The target is PtsN, a PTS IIA-like nitrogen regulatory protein from an Alphaproteobacteria bacterium. Its binding site combines helices, strands and loops, and the binder is a 63-residue minibinder with two helices.

Target sequence: MDISDILSPQTVFQRVKTPSKKKLITEIAGFAAGFSGLDADKVFDALWQREKLASTGVGHGIAIPHARMAKLEKTIGLFVHLDEAIDFEAIDSAPVDLVFTLLTPADAGADHLKALARISRLMRNASMCEKLRAANDRSALYALLTEPTAGVHAA

Starting binder: MSEEEKFKKMFKALISQAEELIRKRKKGKISEDEFELNMAFIGFKFQYLIEELRAAIERKKKQ

Backbone model:
Amino acid sequence: MDISDILSPQTVFQRVKTPSKKKLITEIAGFAAGFSGLDADKVFDALWQREKLASTGVGHGIAIPHARMAKLEKTIGLFVHLDEAIDFEAIDSAPVDLVFTLLTPADAGADHLKALARISRLMRNASMCEKLRAANDRSALYALLTEPTAGVHAA
Amino acid sequence: MSEEEKFKKMFKALISQAEELIRKRKKGKISEDEFELNMAFIGFKFQYLIEELRAAIERKKKQ
């Protein structure tokens, strides 16, 4: 699957300011609700319950919050570049500034894992992350994230 | 802390996360689907850590 299948120009955000992980997830839930018509409190609850199991911070300033949603019909990705990195309880203790959130239908089955795998591969690419951090605006962020070969090494 | 000590700590933390998932699954606190997805995500963290370890080894070879 391609990142363009789950990400929209309307779900990419830049220079977001937030004091904490909980406040960020609250804001992301609001963004998702505004885009999809879902209940913001329900989105927050789903994301926060998943985060409480173990941090979704994967290292080097990257987090991939994710949850299944009962009333969601189509997978949604949201991307946030924070103005200042925040503590995300990541395994390497690095503060997080790149956040790619994934919401999938509750009955998506294997599609949830496939989307997570694709996002994880994108965000493991250090060169891509440097470009994302340097991007001038939301349009540049979206273009970088949705490039056909974004973060993909030759297989 | 040395790079080796940092890697060791991160590996141990990922193992601990996997152990906690196993305990929760045995107690019925998470579903089989939740267990599989969360365990797979721990796998992604391992992949990330292995790539960092490979890069560290390559740096030593160039000394």
């Amino acid at each position: 699957m391609d990142i363009s299948d789950i990400l929209s120009p309307q779900t990419v955000f830049q220079r977001v300011k937030t004091p904490s992980k909980k406040k960020l997830i609250t804001e992301i839930a609001g963004f998702a609700a505004g885009f999809s018509g879902l209940d913001a409190d329900k989105v927050f609850d789903a994301l926060w319950q998943r985060e409480k199991l173990a941090s979704t911070g994967v290292g080097h300033g990257i987090a991939i919050p994710h949850a299944r949603m009962a009333k969601l019909e189509k997978t949604i990705g949201l991307f946030v570049h924070l103005d200042e990195a925040i503590d995300f309880e990541a395994i390497d203790s690095a503060p997080v500034d790149l956040v790619f959130t994934l919401l999938t239908p509750a009955d998506a089955g294997a599609d949830h894992l496939k989307a997570l795998a694709r996002i994880s591969r994108l965000m493991r690419n250090a060169s891509m992350c440097e470009k994302l951090r340097a991007a001038n605006d939301r349009s540049a962020l979206y273009a970088l994230l949705t490039e056909p070969t974004a973060g993909v090494h030759a297989a | 802390m040395s790079e080796e000590e940092k890697f060791k700590k991160m590996f141990k933390a990922l193992i601990s996360q996997a152990e906690e998932l196993i305990r929760k699954r045995k107690k019925g606190k998470i579903s089989e689907d939740e267990f599989e997805l969360n365990m797979a995500f721990i796998g992604f963290k391992f992949q990330y850590l292995i790539e960092e370890l490979r890069a560290a080894i390559e740096r030593k070879k160039k000394q």

All structures are models, and every verdict on binding comes from computation rather than experiment. Each variant is compared with the parent, the best design so far. Substitutions are always in the binder.

## Variant 1

Is E34D/F41L predicted to bind more weakly than the parent, or more strongly?

Result: Much more weakly, the prediction says. In the second helix, F41 lies against the target's T56, V58, I64 and H66, and the smaller leucine no longer reaches I64. D34 forms a salt bridge with target R68, which E34 only grazed. A less well filled hydrophobic patch may outweigh that gain.

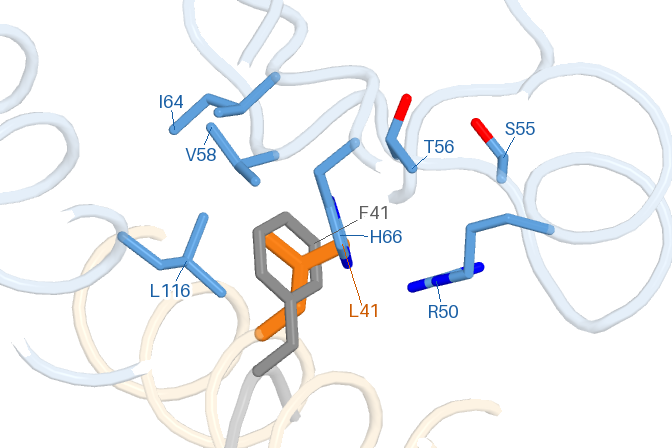
F41L near target T56, V58, I64 and H66, with the old side chain gray, the new one orange and target residues blue. Throughout, dashed lines are the polar contacts of just the one model drawn; only those that persist from model to model count as bonds in the text.

## Variant 2

Is E34P/Q47K better, worse or a tie?

Result: Predicted to be worse. Q47 hydrogen-bonds to target R124, whereas lysine puts a positive charge beside that arginine. P34 has no lasting target contact, and proline tends to disturb a helix. Either could explain the loss.

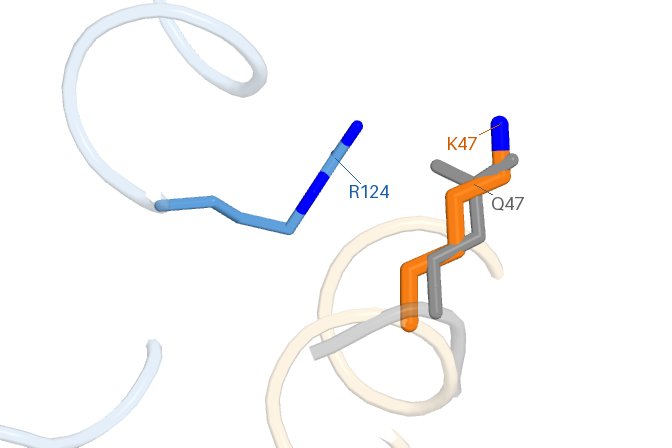
Q47K beside target R124.

## Variant 3

Is the effect of L37D/F44L on predicted affinity positive, negative or null?

Result: About null, as computed. Position 37 trades packing against target H112 and L113 for a salt bridge with R68. L44 keeps the phenylalanine's contacts with target L116 and A117 but gives up L113 and S120. Gains and losses may cancel.

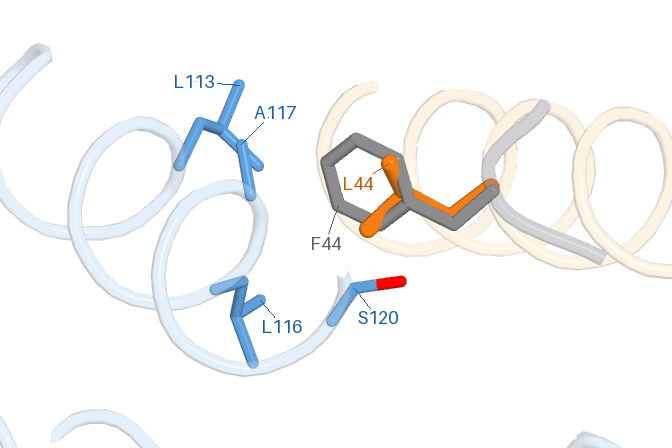
F44L near target L113, L116, A117 and S120.

## Variant 4

Should we expect L14Q/F41Y to leave binding intact, or change it?

Result: Expect a change for the worse. Q14, in the first helix, touches target I91 as leucine did. Y41 keeps the ring's contacts and adds a hydrogen bond to the backbone of target T56. The contacts do not explain the decline, though burying polar groups at formerly hydrophobic positions may be costly.

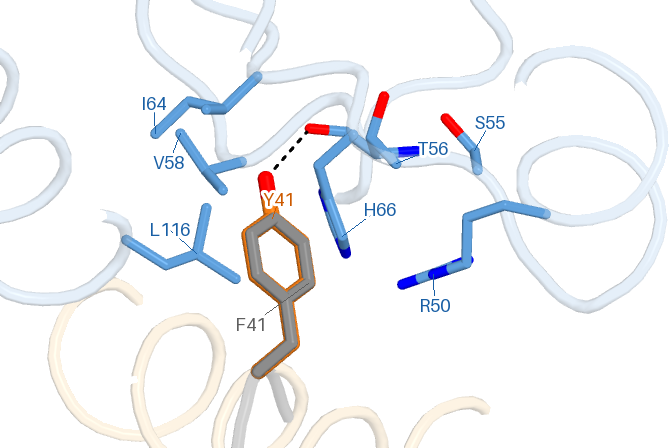
F41Y near target T56, V58, I64 and H66.

## Variant 5

Is E34K/F44Y expected to gain or lose affinity?

Result: Expected to lose a great deal. Y44 hydrogen-bonds to the backbone of target L113, but neither it nor binder A40 now packs against that leucine. K34 only brushes target Q49 and reverses a charge that lay near R68. The new hydroxyl, the charge reversal or both may be responsible.

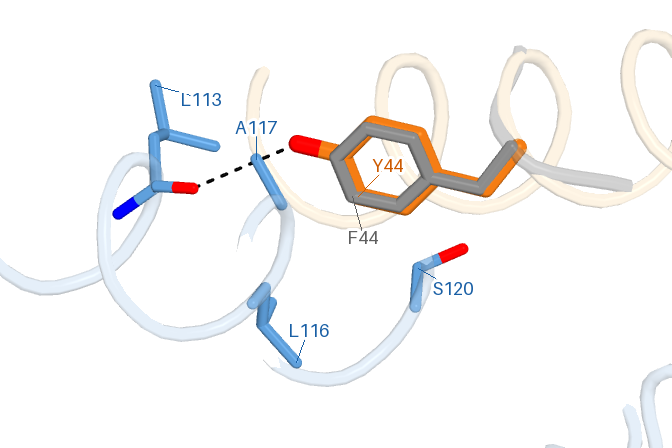
F44Y near target L113, L116, A117 and S120.

## Variant 6

Would K26E/K45N be expected to bind more weakly or more strongly?

Result: More strongly, as modelled. N45 stays against target V58 but lacks the lysine's hydrogen bond to the S55 backbone. Position 26 has no stable target contact before or after. Elsewhere, binder K9 gains a hydrogen bond to target S93 and binder D33 a salt bridge with R68, while F44 loses L113 and S120. The benefit may therefore be indirect. This variant becomes the parent.

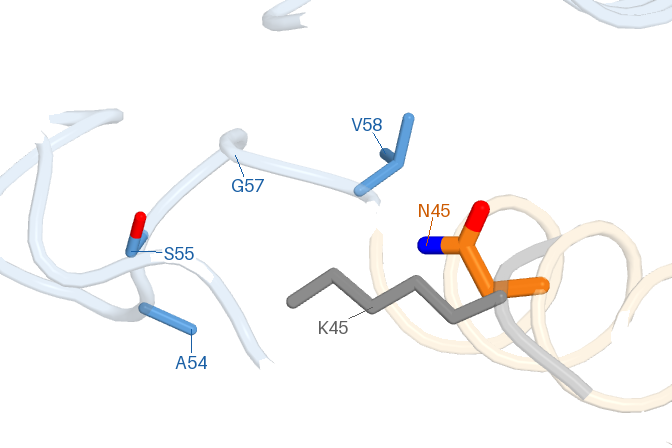
K45N near target A54, S55, G57 and V58.

## Variant 7

Does D33Q/F44L rate as better, worse or a tie?

Result: Better, by prediction. Q33 replaces the salt bridge to target R68 with a hydrogen bond and packing. L44 touches target L113 as well as L116 and A117, which suggests a good fit against this helix, although binder L37 loses L113 and F41 loses I64. F44L was also part of a tie in variant 3, so it cannot take the credit alone. Both substitutions are carried forward.

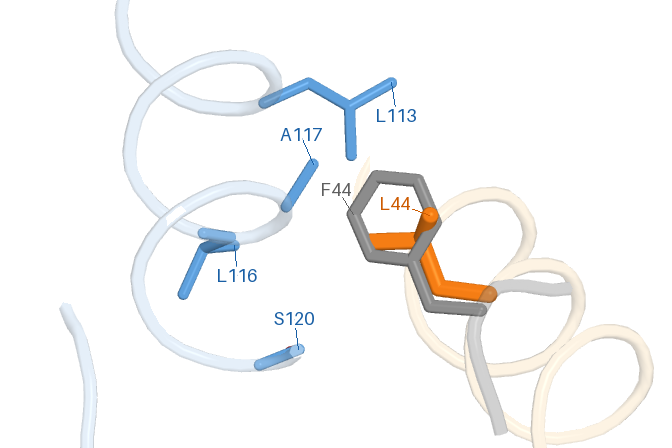
F44L near target L113, L116, A117 and S120.

## Variant 8

Does Q17L/E52S have a positive, negative or null effect?

Result: The predicted effect is strongly negative. In the parent, Q17 rests against target A54 and hydrogen-bonds to the S55 backbone, while E52 hydrogen-bonds to target H60 and pairs with R124. Leucine cannot make that side-chain hydrogen bond, and serine is short and uncharged. The variant cannot be placed reliably on the target, so its new contacts are unknown.

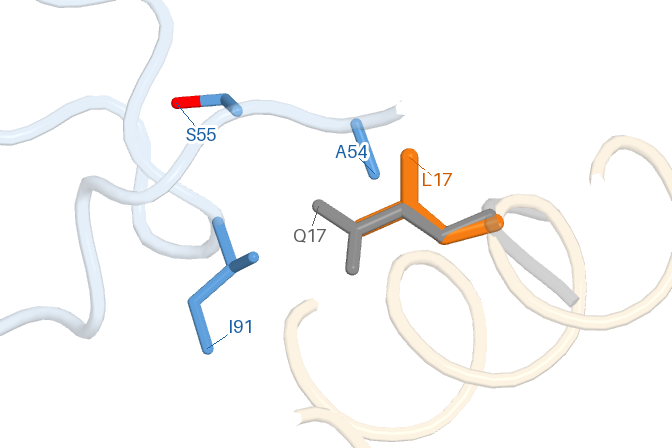
Q17L near target A54, S55 and I91.

## Variant 9

Should I57L/K62A preserve predicted binding, or alter it?

Result: It is expected to preserve it. Both positions lie toward the end of the second helix, and neither engages the target consistently before or after, which probably explains the tolerance. The parent is kept.

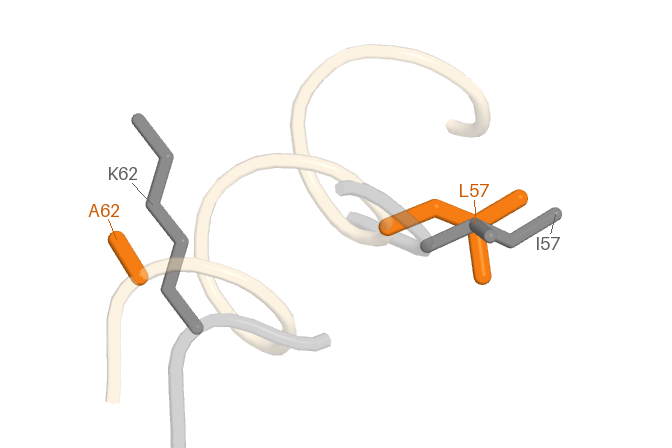
I57L and K62A, with no target residue close enough to be drawn.

## Variant 10

Does L44Y/E51D stand to gain or lose predicted affinity?

Result: Likely to lose it. As in variant 5, Y44 exchanges packing against target L113 for a hydrogen bond to its backbone. Position 51 stays clear of the target with either acid. Suspicion falls on the tyrosine, although aspartate is also a poorer helix former than glutamate.

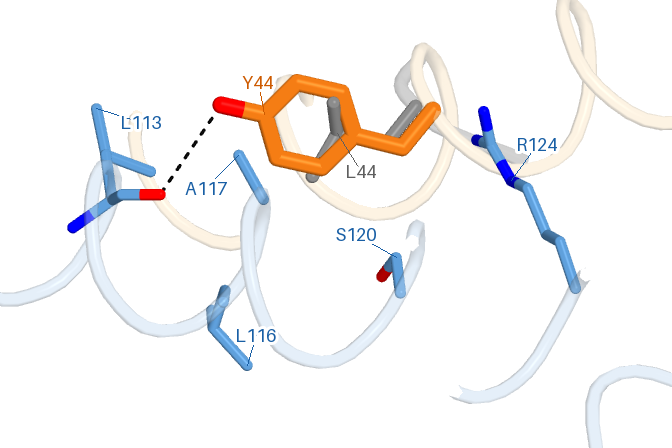
L44Y near target L113, L116, A117, S120 and R124.

## Variant 11

Is E20R/N38T predicted to bind more weakly or more strongly?

Result: More strongly, according to the model. N38 hydrogen-bonds to target R50. Threonine gives up that bond but lies against both R50 and L53, plausibly helped by its methyl group. E20 only skimmed L53, and R20 has no settled target contact. The added packing may matter, but the pair is not separated. This variant is the new parent.

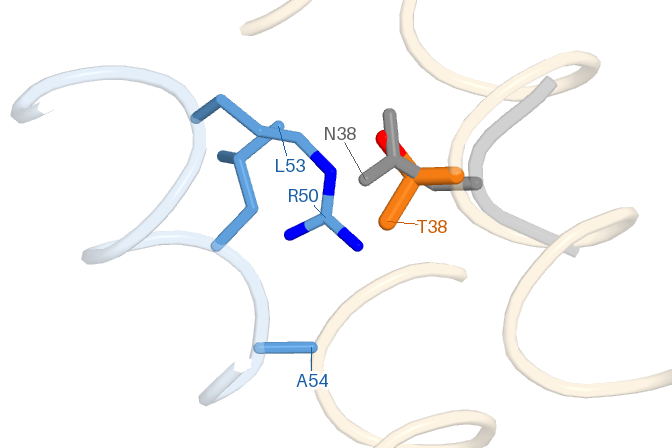
N38T near target R50, L53 and A54.

## Variant 12

Is Q33I/A40L better, worse or a tie?

Result: A predicted tie. I33 loses the hydrogen bond to target R68 and hardly reaches it. L40 meets target L113, as alanine already did. The bond appears dispensable, unless the larger residue at 40 compensates.

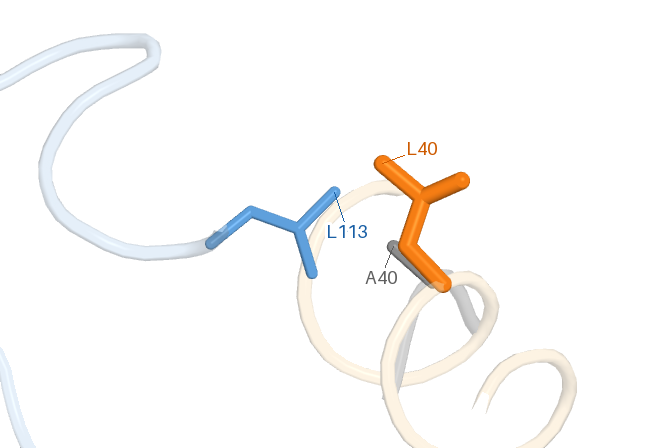
A40L beside target L113.

## Variant 13

Is the effect of M10Q/Y48L positive, negative or null?

Result: Roughly null in the calculation. Q10 keeps the methionine's contacts with target I91 and D92. L48 lies along target S120, R121 and R124 as tyrosine did, but without its hydrogen bond to the A117 backbone. That bond seems to contribute little.

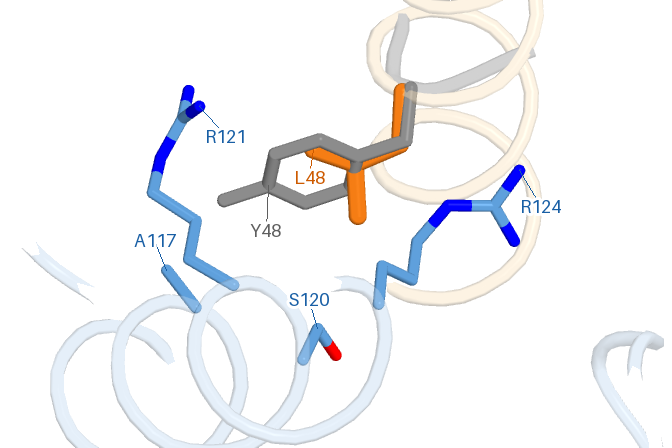
Y48L near target A117, S120, R121 and R124.

## Variant 14

Should we expect T38S/Y48L to leave binding intact, or change it?

Result: Expect it to stay intact. L48 behaves as in variant 13. Lacking the methyl group, S38 only grazes target R50 and L53, which argues against crediting variant 11's gain simply to threonine's packing.

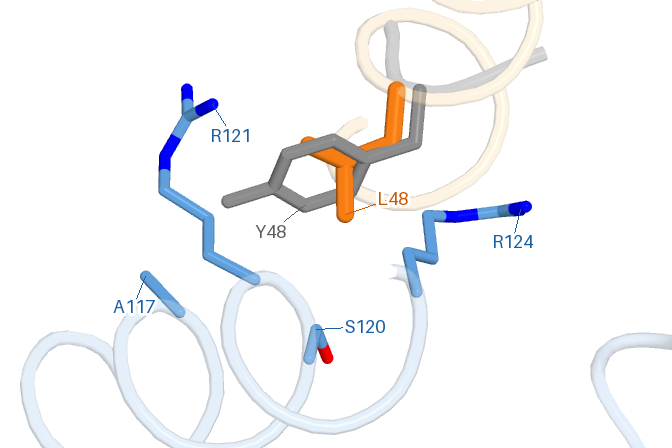
Y48L near target A117, S120, R121 and R124.

## Variant 15

Is Q33E/Y48G likely to gain or lose computed affinity?

Result: Likely neither. E33 turns the hydrogen bond with target R68 into a salt bridge. G48 sheds the tyrosine's contacts except for a faint touch on target R124, and binder L44 picks up L113. Either position 48 matters little or the new contacts offset its loss.

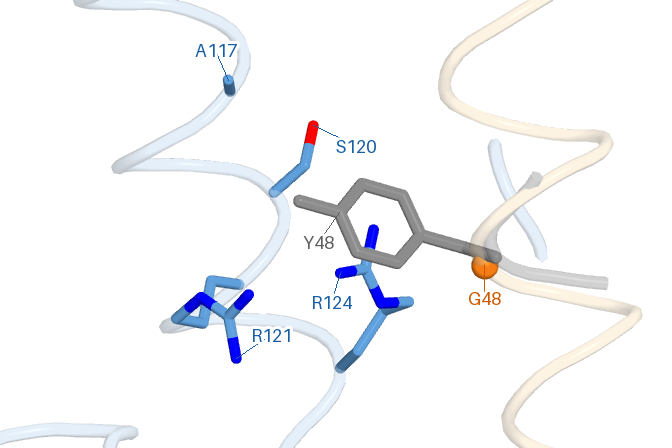
Y48G near target A117, S120, R121 and R124.

## Variant 16

Would Q33Y/Y48I be expected to bind more weakly or more strongly?

Result: About equally, as modelled. Y33 leans on target R68 in place of hydrogen-bonding to it. I48 keeps contact with target S120, R121 and R124 but loses the bond to A117. On this parent, both positions appear to accept quite different side chains.

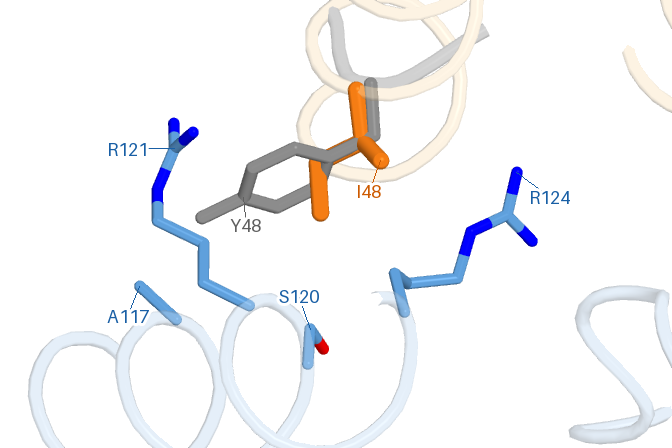
Y48I near target A117, S120, R121 and R124.

## Variant 17

Does Q17N/F41V rate as better, worse or a tie?

Result: Far worse, by prediction. In this parent, F41 spans target T56, V58, I64, H66 and L116, while valine reaches only H66. N17 still touches target A54, as glutamine did. The emptied hydrophobic patch is the likelier cause, though shortening residue 17 may contribute.

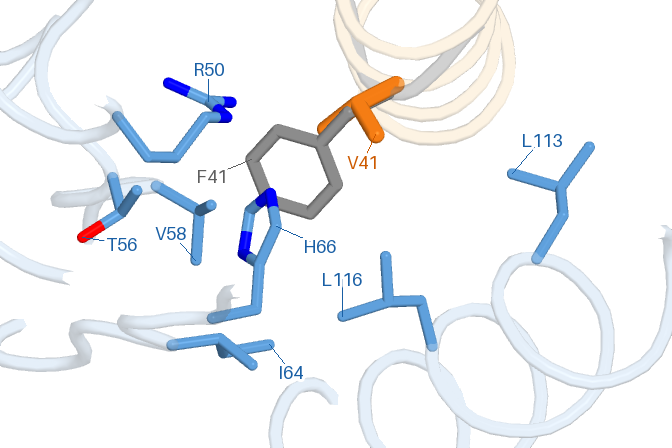
F41V near target T56, V58, I64, H66 and L116.

## Variant 18

Is the effect of Q17K/L37F positive, negative or null?

Result: The computed effect is strongly negative. K17 keeps target A54 and adds I91. F37 keeps the leucine's contacts with target R68 and H112 and extends to R50, H66 and A67. These extra contacts do not account for a loss. The ring may crowd the site, or the lysine's charge may sit poorly between nonpolar residues.

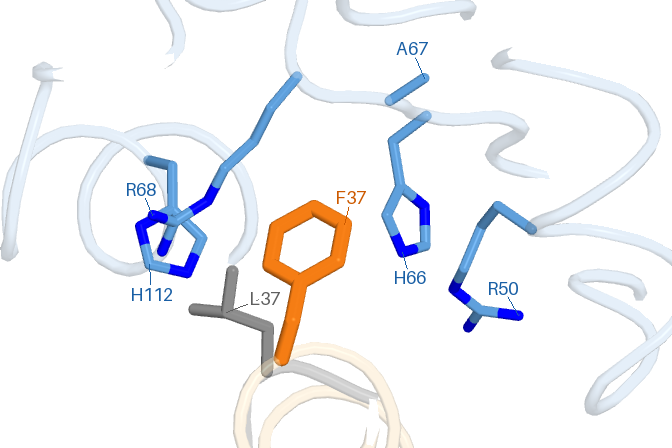
L37F near target R50, H66, A67, R68 and H112.

## What the target favors

The best design is variant 11, which carries E20R/K26E/D33Q/N38T/F44L/K45N. It is predicted to bind far better than the starting binder, and its interface is modelled with confidence.

Final binder: MSEEEKFKKMFKALISQAERLIRKREKGKISEQEFELTMAFIGLNFQYLIEELRAAIERKKKQ

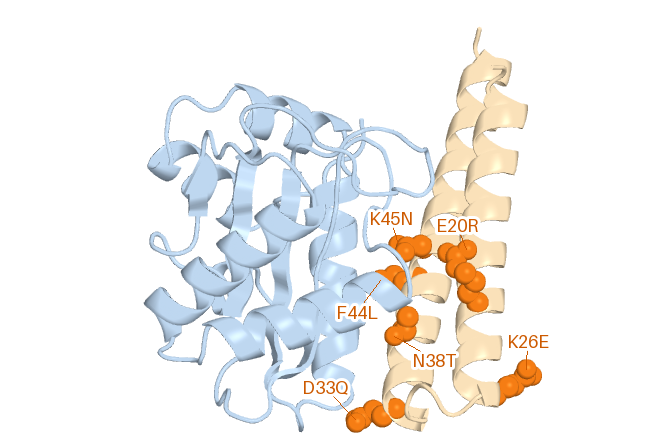
The final complex, with the target pale blue, the binder pale orange and side chains that differ from the start as orange spheres.

The predictions favor a hydrophobic center on the binder's second helix. Phenylalanine at 41 covers target T56, V58, I64, H66 and L116, and leucine at 44 meets L116 and A117. Leucine at 37 sits against target R68 and H112, although a variant with aspartate there held level.

Around this center, the favored design has Q17 against target A54, E52 hydrogen-bonded to H60, T38 beside R50 and L53, and N45 against V58. Binder M10, A13 and L14 gather around target I91. Positions 33 and 48 accept varied chemistry, and the tested changes at 10, 40, 57 and 62 appear tolerated.

The predictions discourage smaller residues at 41, tyrosine at 41 or 44, phenylalanine at 37, lysine at 47 near target R124, and serine at 52. Every variant replacing Q17 or E34 also fared worse, though E34 scarcely meets the target. Because substitutions always came in pairs, each warning is an inference. Added hydrogen bonds and salt bridges do not reliably improve predicted binding, especially when hydrophobic packing is lost alongside them.